# Nanobody variants against a tick (3R)-3-hydroxyacyl-CoA dehydrogenase

Target, from Ixodidae: MSLSGRLAVVTGGASGIGKAVCHALAALGAQVVVADINLDGATEVARSLPGSSSHTSVFLDVGYTESVEQLFAKIKESESVPVSIVVNCAGVPSLTPIVDTTDEEFDKVIQINLKGTFLVTRAAARAMMESAVADAVIVNIASILGKSGLINCSAYSASKGAVIALTKSVAQELAPHGIRCNAVLPGLTQTPMVSALSEEEEQMFVARTPLGRVGQPEEIAQAIAFLCCPSSSYVTGAALEVTGGYCM

Starting nanobody: QVQLQESGGGLVQPGGSLRLSCAASGFSIFNSRMSWVRQAPGEGREWVSSIKVSLGITYYDDSVKGRFTIARDNVKNTLYLLMDSLKSDDTAVYYCTTIRYGFGFPDPIEVWGQGTQVTVSS

The two are predicted to dock like this:
Amino acid sequence: MSLSGRLAVVTGGASGIGKAVCHALAALGAQVVVADINLDGATEVARSLPGSSSHTSVFLDVGYTESVEQLFAKIKESESVPVSIVVNCAGVPSLTPIVDTTDEEFDKVIQINLKGTFLVTRAAARAMMESAVADAVIVNIASILGKSGLINCSAYSASKGAVIALTKSVAQELAPHGIRCNAVLPGLTQTPMVSALSEEEEQMFVARTPLGRVGQPEEIAQAIAFLCCPSSSYVTGAALEVTGGYCM
Amino acid sequence: QVQLQESGGGLVQPGGSLRLSCAASGFSIFNSRMSWVRQAPGEGREWVSSIKVSLGITYYDDSVKGRFTIARDNVKNTLYLLMDSLKSDDTAVYYCTTIRYGFGFPDPIEVWGQGTQVTVSS
Repeated sequence: MSLSGRLAVVTGGASGIGKAVCHALAALGAQVVVADINLDGATEVARSLPGSSSHTSVFLDVGYTESVEQLFAKIKESESVPVSIVVNCAGVPSLTPIVDTTDEEFDKVIQINLKGTFLVTRAAARAMMESAVADAVIVNIASILGKSGLINCSAYSASKGAVIALTKSVAQELAPHGIRCNAVLPGLTQTPMVSALSEEEEQMFVARTPLGRVGQPEEIAQAIAFLCCPSSSYVTGAALEVTGGYCM
Repeated sequence: QVQLQESGGGLVQPGGSLRLSCAASGFSIFNSRMSWVRQAPGEGREWVSSIKVSLGITYYDDSVKGRFTIARDNVKNTLYLLMDSLKSDDTAVYYCTTIRYGFGFPDPIEVWGQGTQVTVSS
């Protein structure tokens, strides 16, 4: 699989799955724009990426239209290759019983996980259509909890379920333009978002996971990289579970 | 073992400032709603401030708004309370506390520190 000559934007690229995605795409020869609200972390990741490409880092708050527009404007000004790969990894957790979830908590989760994915996807689609790139790809990171729900995760689960639905609608609209759009639904994965689990919580998930272990960010990133490559050319509108068998 | 340990209390004159710290061990504060609660001599416990750490959303009792700031450092797994413009009424033992909700677990676990004394007097 080769992504040589491709320009990829990865949101949430400073940590977790997003960082692993940056590494996986760069290892396949892509030039990567590491976009994150943590610019210092994004810069460190960009410098660590393999290959001869000039990988870059850019500040991005996905929850704000102006920040998203500034990202794509900066890329258009500074890059000779049009963007053809966008991976939406930015997100925030929420762990609160529904009766205790404030409007502010709910709104913030929706703003980042759902609206943020929408804003970046919309800007990506506009840029890809304007430049008429071949084999354009958008991959959105949802969650298995978007399908299953979980106690204390109502706002998070709702946001990730909505990302699955958004992905399917966008996939249908963009297919005539040669743009594929897919969702990946990770299970329990070794990331900063999940590292806050107690040993008991982790063991509960592991016991319900047929592969008997927590997944690694690199394992999620390999599935995402496949969806970015021509080898997945017939895959669009998918909700791909990468869970070790959790909630199958 | 899940623990919270406060520090940074002391004696200060009215109008002074203090920074309280609360170090968490045995769990990550990232998914938690962390709180400061205080208890003056002979009084009940009074909620002061909370933060939903992952989201950065902060809440304050009216008596401390504009004077106190709740903050966190996810790397150090530490909660802070920055107290400015201290008054004698702020004299209390300050506790760091959380109600910890588990992924898929219906019953919360309440965790309290041992407290740190703040005394505001001339």

The site spans the target's Val92–Thr102 loop, the helix after it, the Leu150–Cys153 loop, and helical and loop residues from Met193 to Phe205. Numbering is sequential along each chain and follows no antibody scheme. All structures and binding outcomes here are computed rather than measured.

Each design is compared with the reference, the best design so far, initially the starting nanobody.

## 1. Arg100→Leu

Q: Does the Arg100→Leu design outperform the reference at binding?

A: No, it is predicted to underperform badly. In CDR3, arginine forms a salt bridge with target Glu201; with leucine, the nanobody cannot be placed reliably. A polar, positive side chain probably suits this acidic patch better.

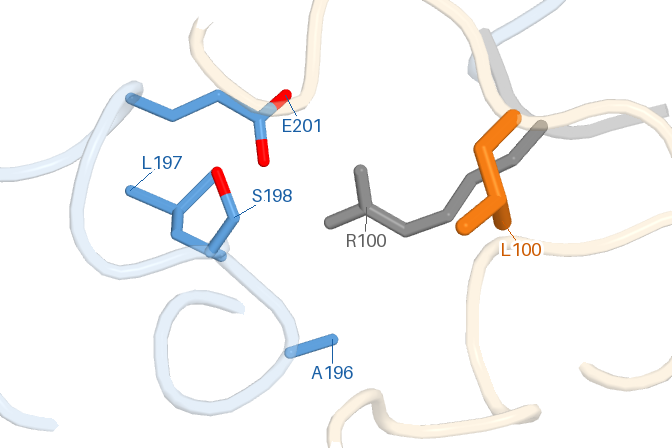
Arg100→Leu overlaid on the reference pose, with the old side chain gray, the new one orange and target residues, including Ala196 and Glu201, blue. Here and below, any dashes link polar atoms that lie close in one sampled model; the text counts only contacts that most of the models share.

## 2. Lys52→Ser

Q: With Lys52→Ser, would the binder hold the target more firmly?

A: Yes, more firmly in the prediction, and this becomes the reference. The CDR2 lysine hydrogen-bonds to target Thr96 and the Leu95 backbone. Serine instead bonds to target Glu105, while binder Arg33 gains a hydrogen bond to the target's Asp100 backbone. The smaller residue may give Arg33 room.

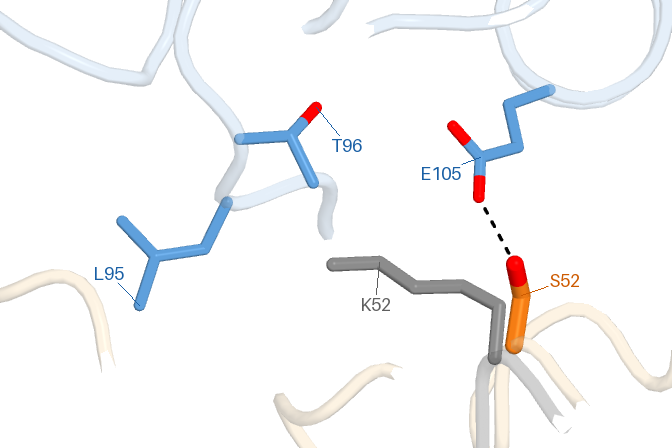
Lys52→Ser beside target Leu95, Thr96 and Glu105.

## 3. Arg33→Tyr

Q: Quick check on Arg33→Tyr: gain, loss, or wash?

A: A large predicted loss. The CDR1 arginine bonds to the target's Asp100 backbone and forms a salt bridge with Glu105. Tyrosine only grazes that glutamate, suggesting that a neutral ring cannot stand in for a flexible, charged side chain.

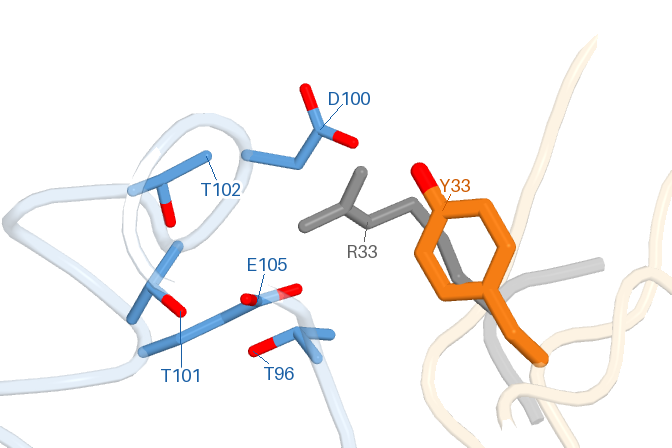
Arg33→Tyr with target Asp100 and Glu105.

## 4. Asp107→Thr

Q: Is Asp107→Thr favourable or unfavourable for binding?

A: Neither; it is predicted to be neutral. Neither residue keeps a contact with the target from this CDR3 position, which probably explains the tolerance. Binder Ile57 loses touch with target Lys108 at no evident cost.

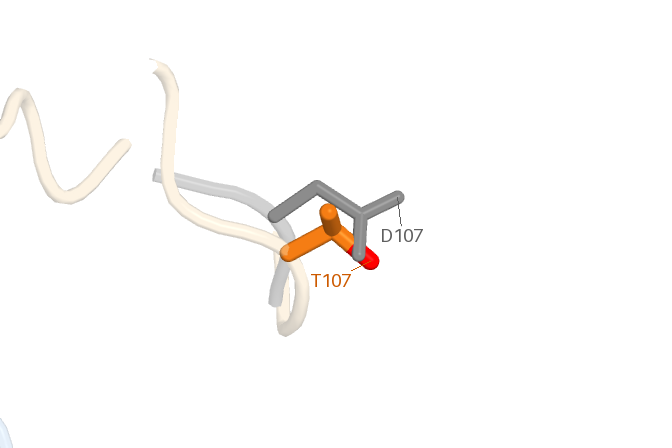
Asp107→Thr, with no target residue near enough to draw.

## 5. Tyr59→Ser

Q: Does Tyr59→Ser outperform the reference?

A: No, its computed binding is weaker. The CDR2 tyrosine rests against target Thr102 and hydrogen-bonds to it. Serine also has a hydroxyl but makes no lasting contact, presumably because it is too short.

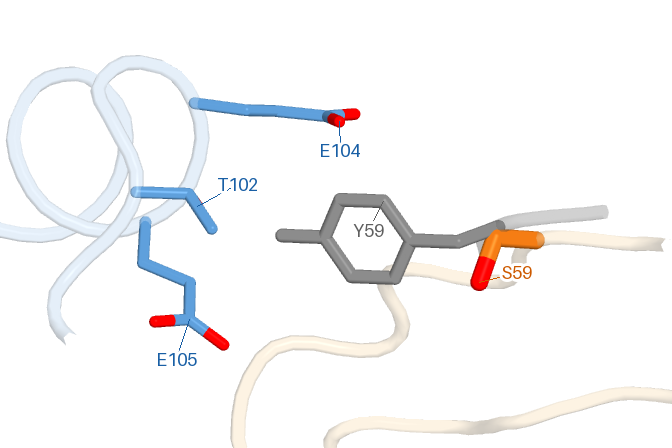
Tyr59→Ser near target Thr102, Glu104 and Glu105.

## 6. Gly104→Ala

Q: Would Gly104→Ala give a firmer hold?

A: No, the modelled hold is about as firm, so glycine stays. This CDR3 position trades a backbone hydrogen bond with target Ile151 for glancing contacts with Glu201 and Met204. Binder Arg100 loses its salt bridge, and binder Phe105 loses target Asn152 and Met204. The contacts do not explain why this costs so little.

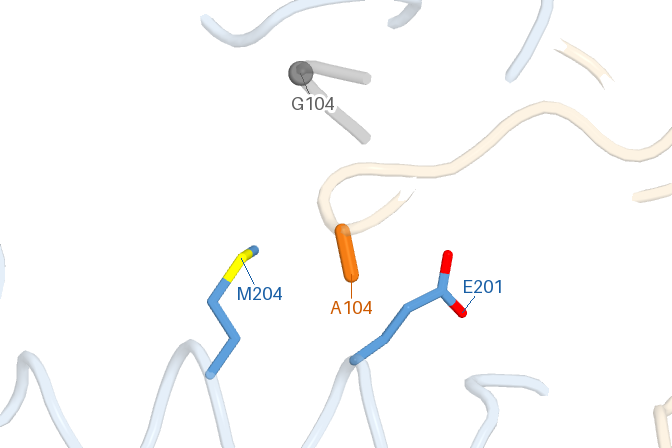
Gly104→Ala near target Glu201 and Met204, with the old binder overlaid on the new pose.

## 7. Ile57→His

Q: Is Ile57→His a gain, a loss, or a wash?

A: A large loss in predicted binding. In CDR2, isoleucine lies against the target helix at Glu104, Glu105 and Lys108; the histidine design has no dependable pose. These charged residues have nonpolar stems, which may suit an aliphatic partner better than a polar ring.

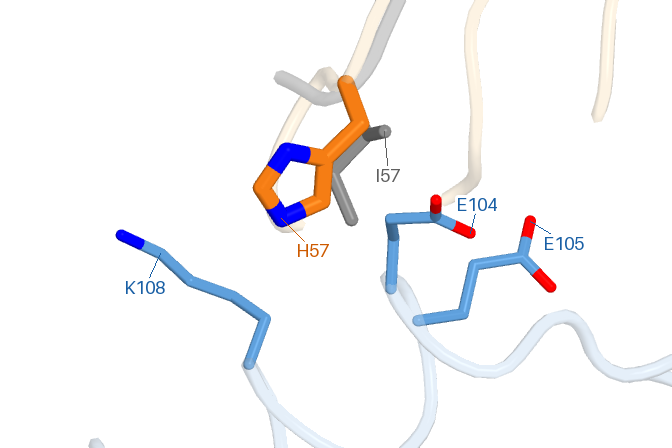
Ile57→His overlaid on the reference pose beside target Glu104, Glu105 and Lys108.

## 8. Leu55→Met

Q: Does Leu55→Met help or hurt binding?

A: Neither, by prediction, and leucine stays. Both CDR2 side chains nestle against target Glu105, Lys108 and Val109, with methionine exchanging Val92 for Ser94. Similar size and hydrophobicity seem sufficient.

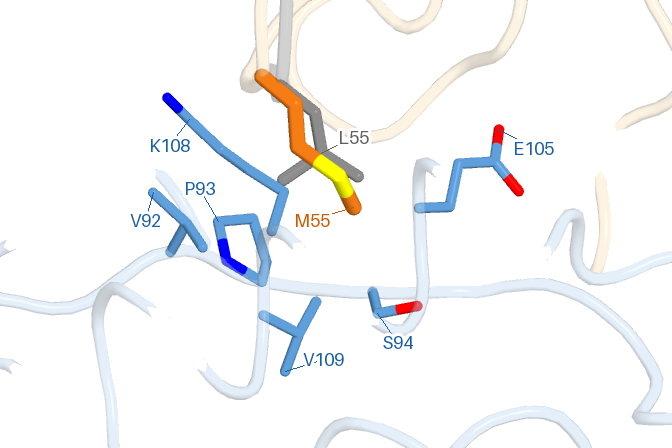
Leu55→Met among target Val92, Ser94, Glu105, Lys108 and Val109.

## 9. Gly102→Lys

Q: Does Gly102→Lys bind better than the reference?

A: No, they are predicted to perform alike, so glycine stays. Lysine keeps this CDR3 position's backbone hydrogen bond to target Asn152, adds a salt bridge with Glu200 and touches Glu201. The cost of desolvating and ordering lysine may offset those additions.

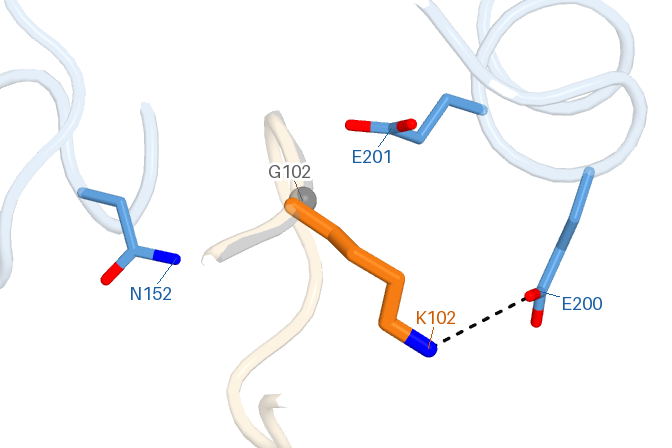
Gly102→Lys with target Asn152, Glu200 and Glu201.

## 10. Phe103→Leu

Q: With Phe103→Leu, would the binder hold on more firmly?

A: No, the expected hold is much the same, and phenylalanine stays. Leucine retains this CDR3 position's contacts with target Leu150, Met193, Leu197 and Phe205, but loses Leu95, Cys153 and a backbone hydrogen bond to Glu201. This hydrophobic pocket apparently does not require a ring.

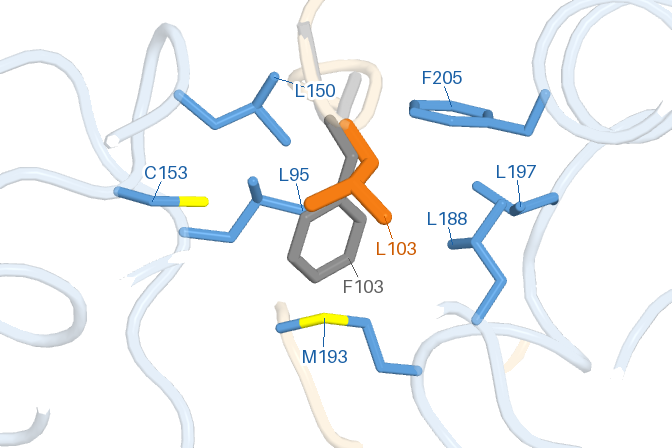
Phe103→Leu among target Leu95, Leu150, Cys153, Met193, Leu197 and Phe205.

## 11. Arg33→His

Q: Quick check on Arg33→His: gain, loss, or wash?

A: A predicted loss. Histidine touches target Thr96 and hydrogen-bonds to Glu105, but arginine's salt bridge and its bond to the Asp100 backbone disappear. As with tyrosine, the likely shortfall is in charge and reach.

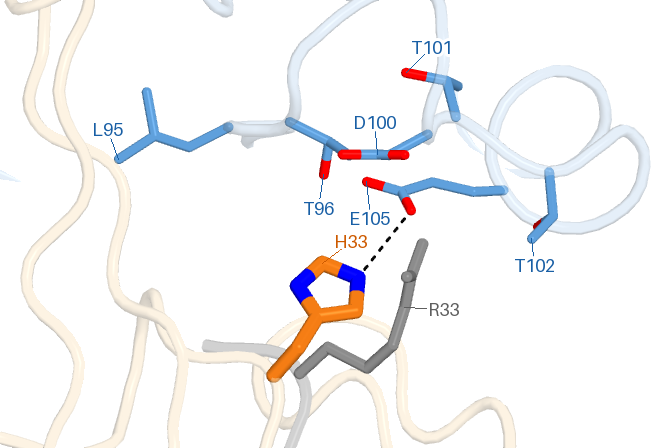
Arg33→His beside target Thr96, Asp100 and Glu105.

## 12. Leu55→Asp

Q: Is Leu55→Asp favourable or unfavourable?

A: Strongly unfavourable in the prediction. Leucine sits against target Val92, Glu105, Lys108 and Val109, whereas aspartate leaves the binding pose uncertain. Burying a negative charge beside valines and a glutamate is probably costly, consistent with the tolerance for nonpolar methionine.

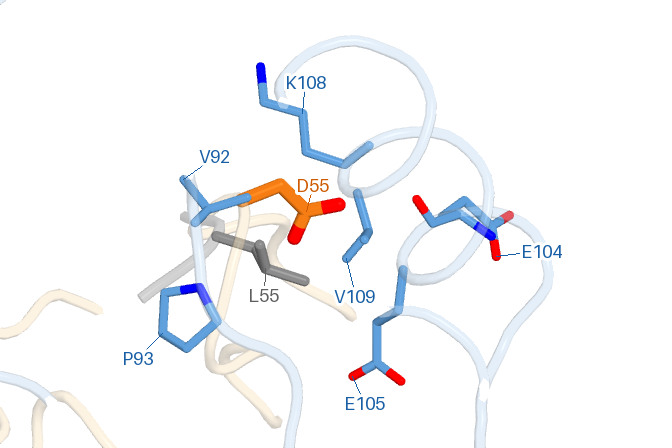
Leu55→Asp overlaid on the reference pose near target Val92, Glu105, Lys108 and Val109.

## 13. Gly102→Tyr

Q: Does Gly102→Tyr outperform the reference?

A: Yes, it is predicted to bind better and becomes the reference. Tyrosine preserves the backbone bond to target Asn152 and lies against Ser198 and Glu201. Binder Asn31 also shifts from target Met193 and Ala196 to Leu95. Since lysine is neutral here, a broad ring may matter more than charge, though the shifts elsewhere could contribute.

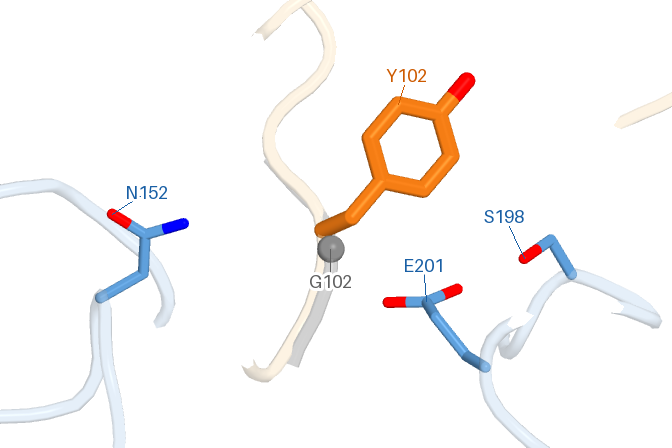
Gly102→Tyr with target Asn152, Ser198 and Glu201.

## 14. Asn31→Leu

Q: Would Asn31→Leu make the binder hold more firmly?

A: Yes, the modelled hold is firmer, and the replacement is kept. The CDR1 asparagine touches only target Leu95, while leucine also reaches Pro93 and Met193. A hydrophobic side chain likely matches this nonpolar patch better than an amide.

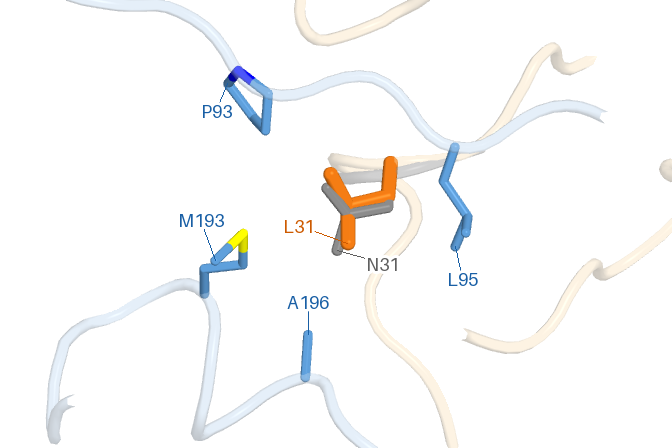
Asn31→Leu beside target Pro93, Leu95, Met193 and Ala196.

## What this target wants

The best design in the series is Asn31→Leu + Lys52→Ser + Gly102→Tyr. It is predicted to bind far better than the start, with a confidently modelled interface.

Its sequence: QVQLQESGGGLVQPGGSLRLSCAASGFSIFLSRMSWVRQAPGEGREWVSSISVSLGITYYDDSVKGRFTIARDNVKNTLYLLMDSLKSDDTAVYYCTTIRYYFGFPDPIEVWGQGTQVTVSS

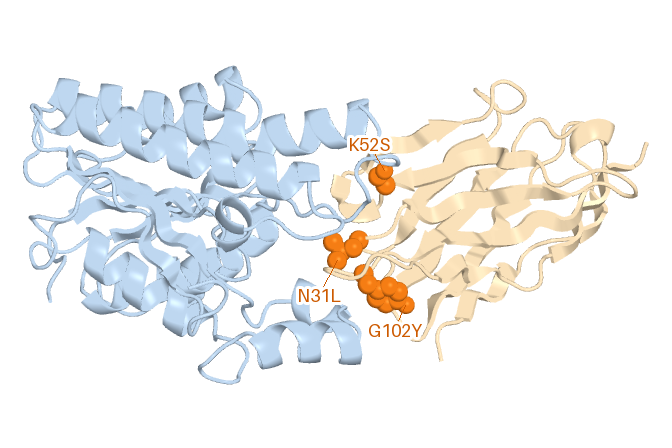
The whole final complex, with the target pale blue, the binder pale orange and side chains that differ from the start as orange spheres.

The predictions favour hydrophobic side chains at binder positions 31, 55 and 57, facing the target's Pro93–Leu95 patch and the nearby helix. Methionine is tolerated at 55, and either phenylalanine or leucine suits the pocket around binder position 103.

Around target Asp100 and Glu105, they favour the binder's long, positive Arg33 beside a small Ser52, with Tyr59 reaching target Thr102. In CDR3, they favour tyrosine at 102 and arginine at 100. That arginine bonds to the target's Ala196 backbone in the best design, so its value may not rest on a particular salt bridge.

The replacements to avoid, by these predictions, are aspartate at 55, histidine at 57, tyrosine or histidine at 33, a short serine at 59 and nonpolar leucine at 100.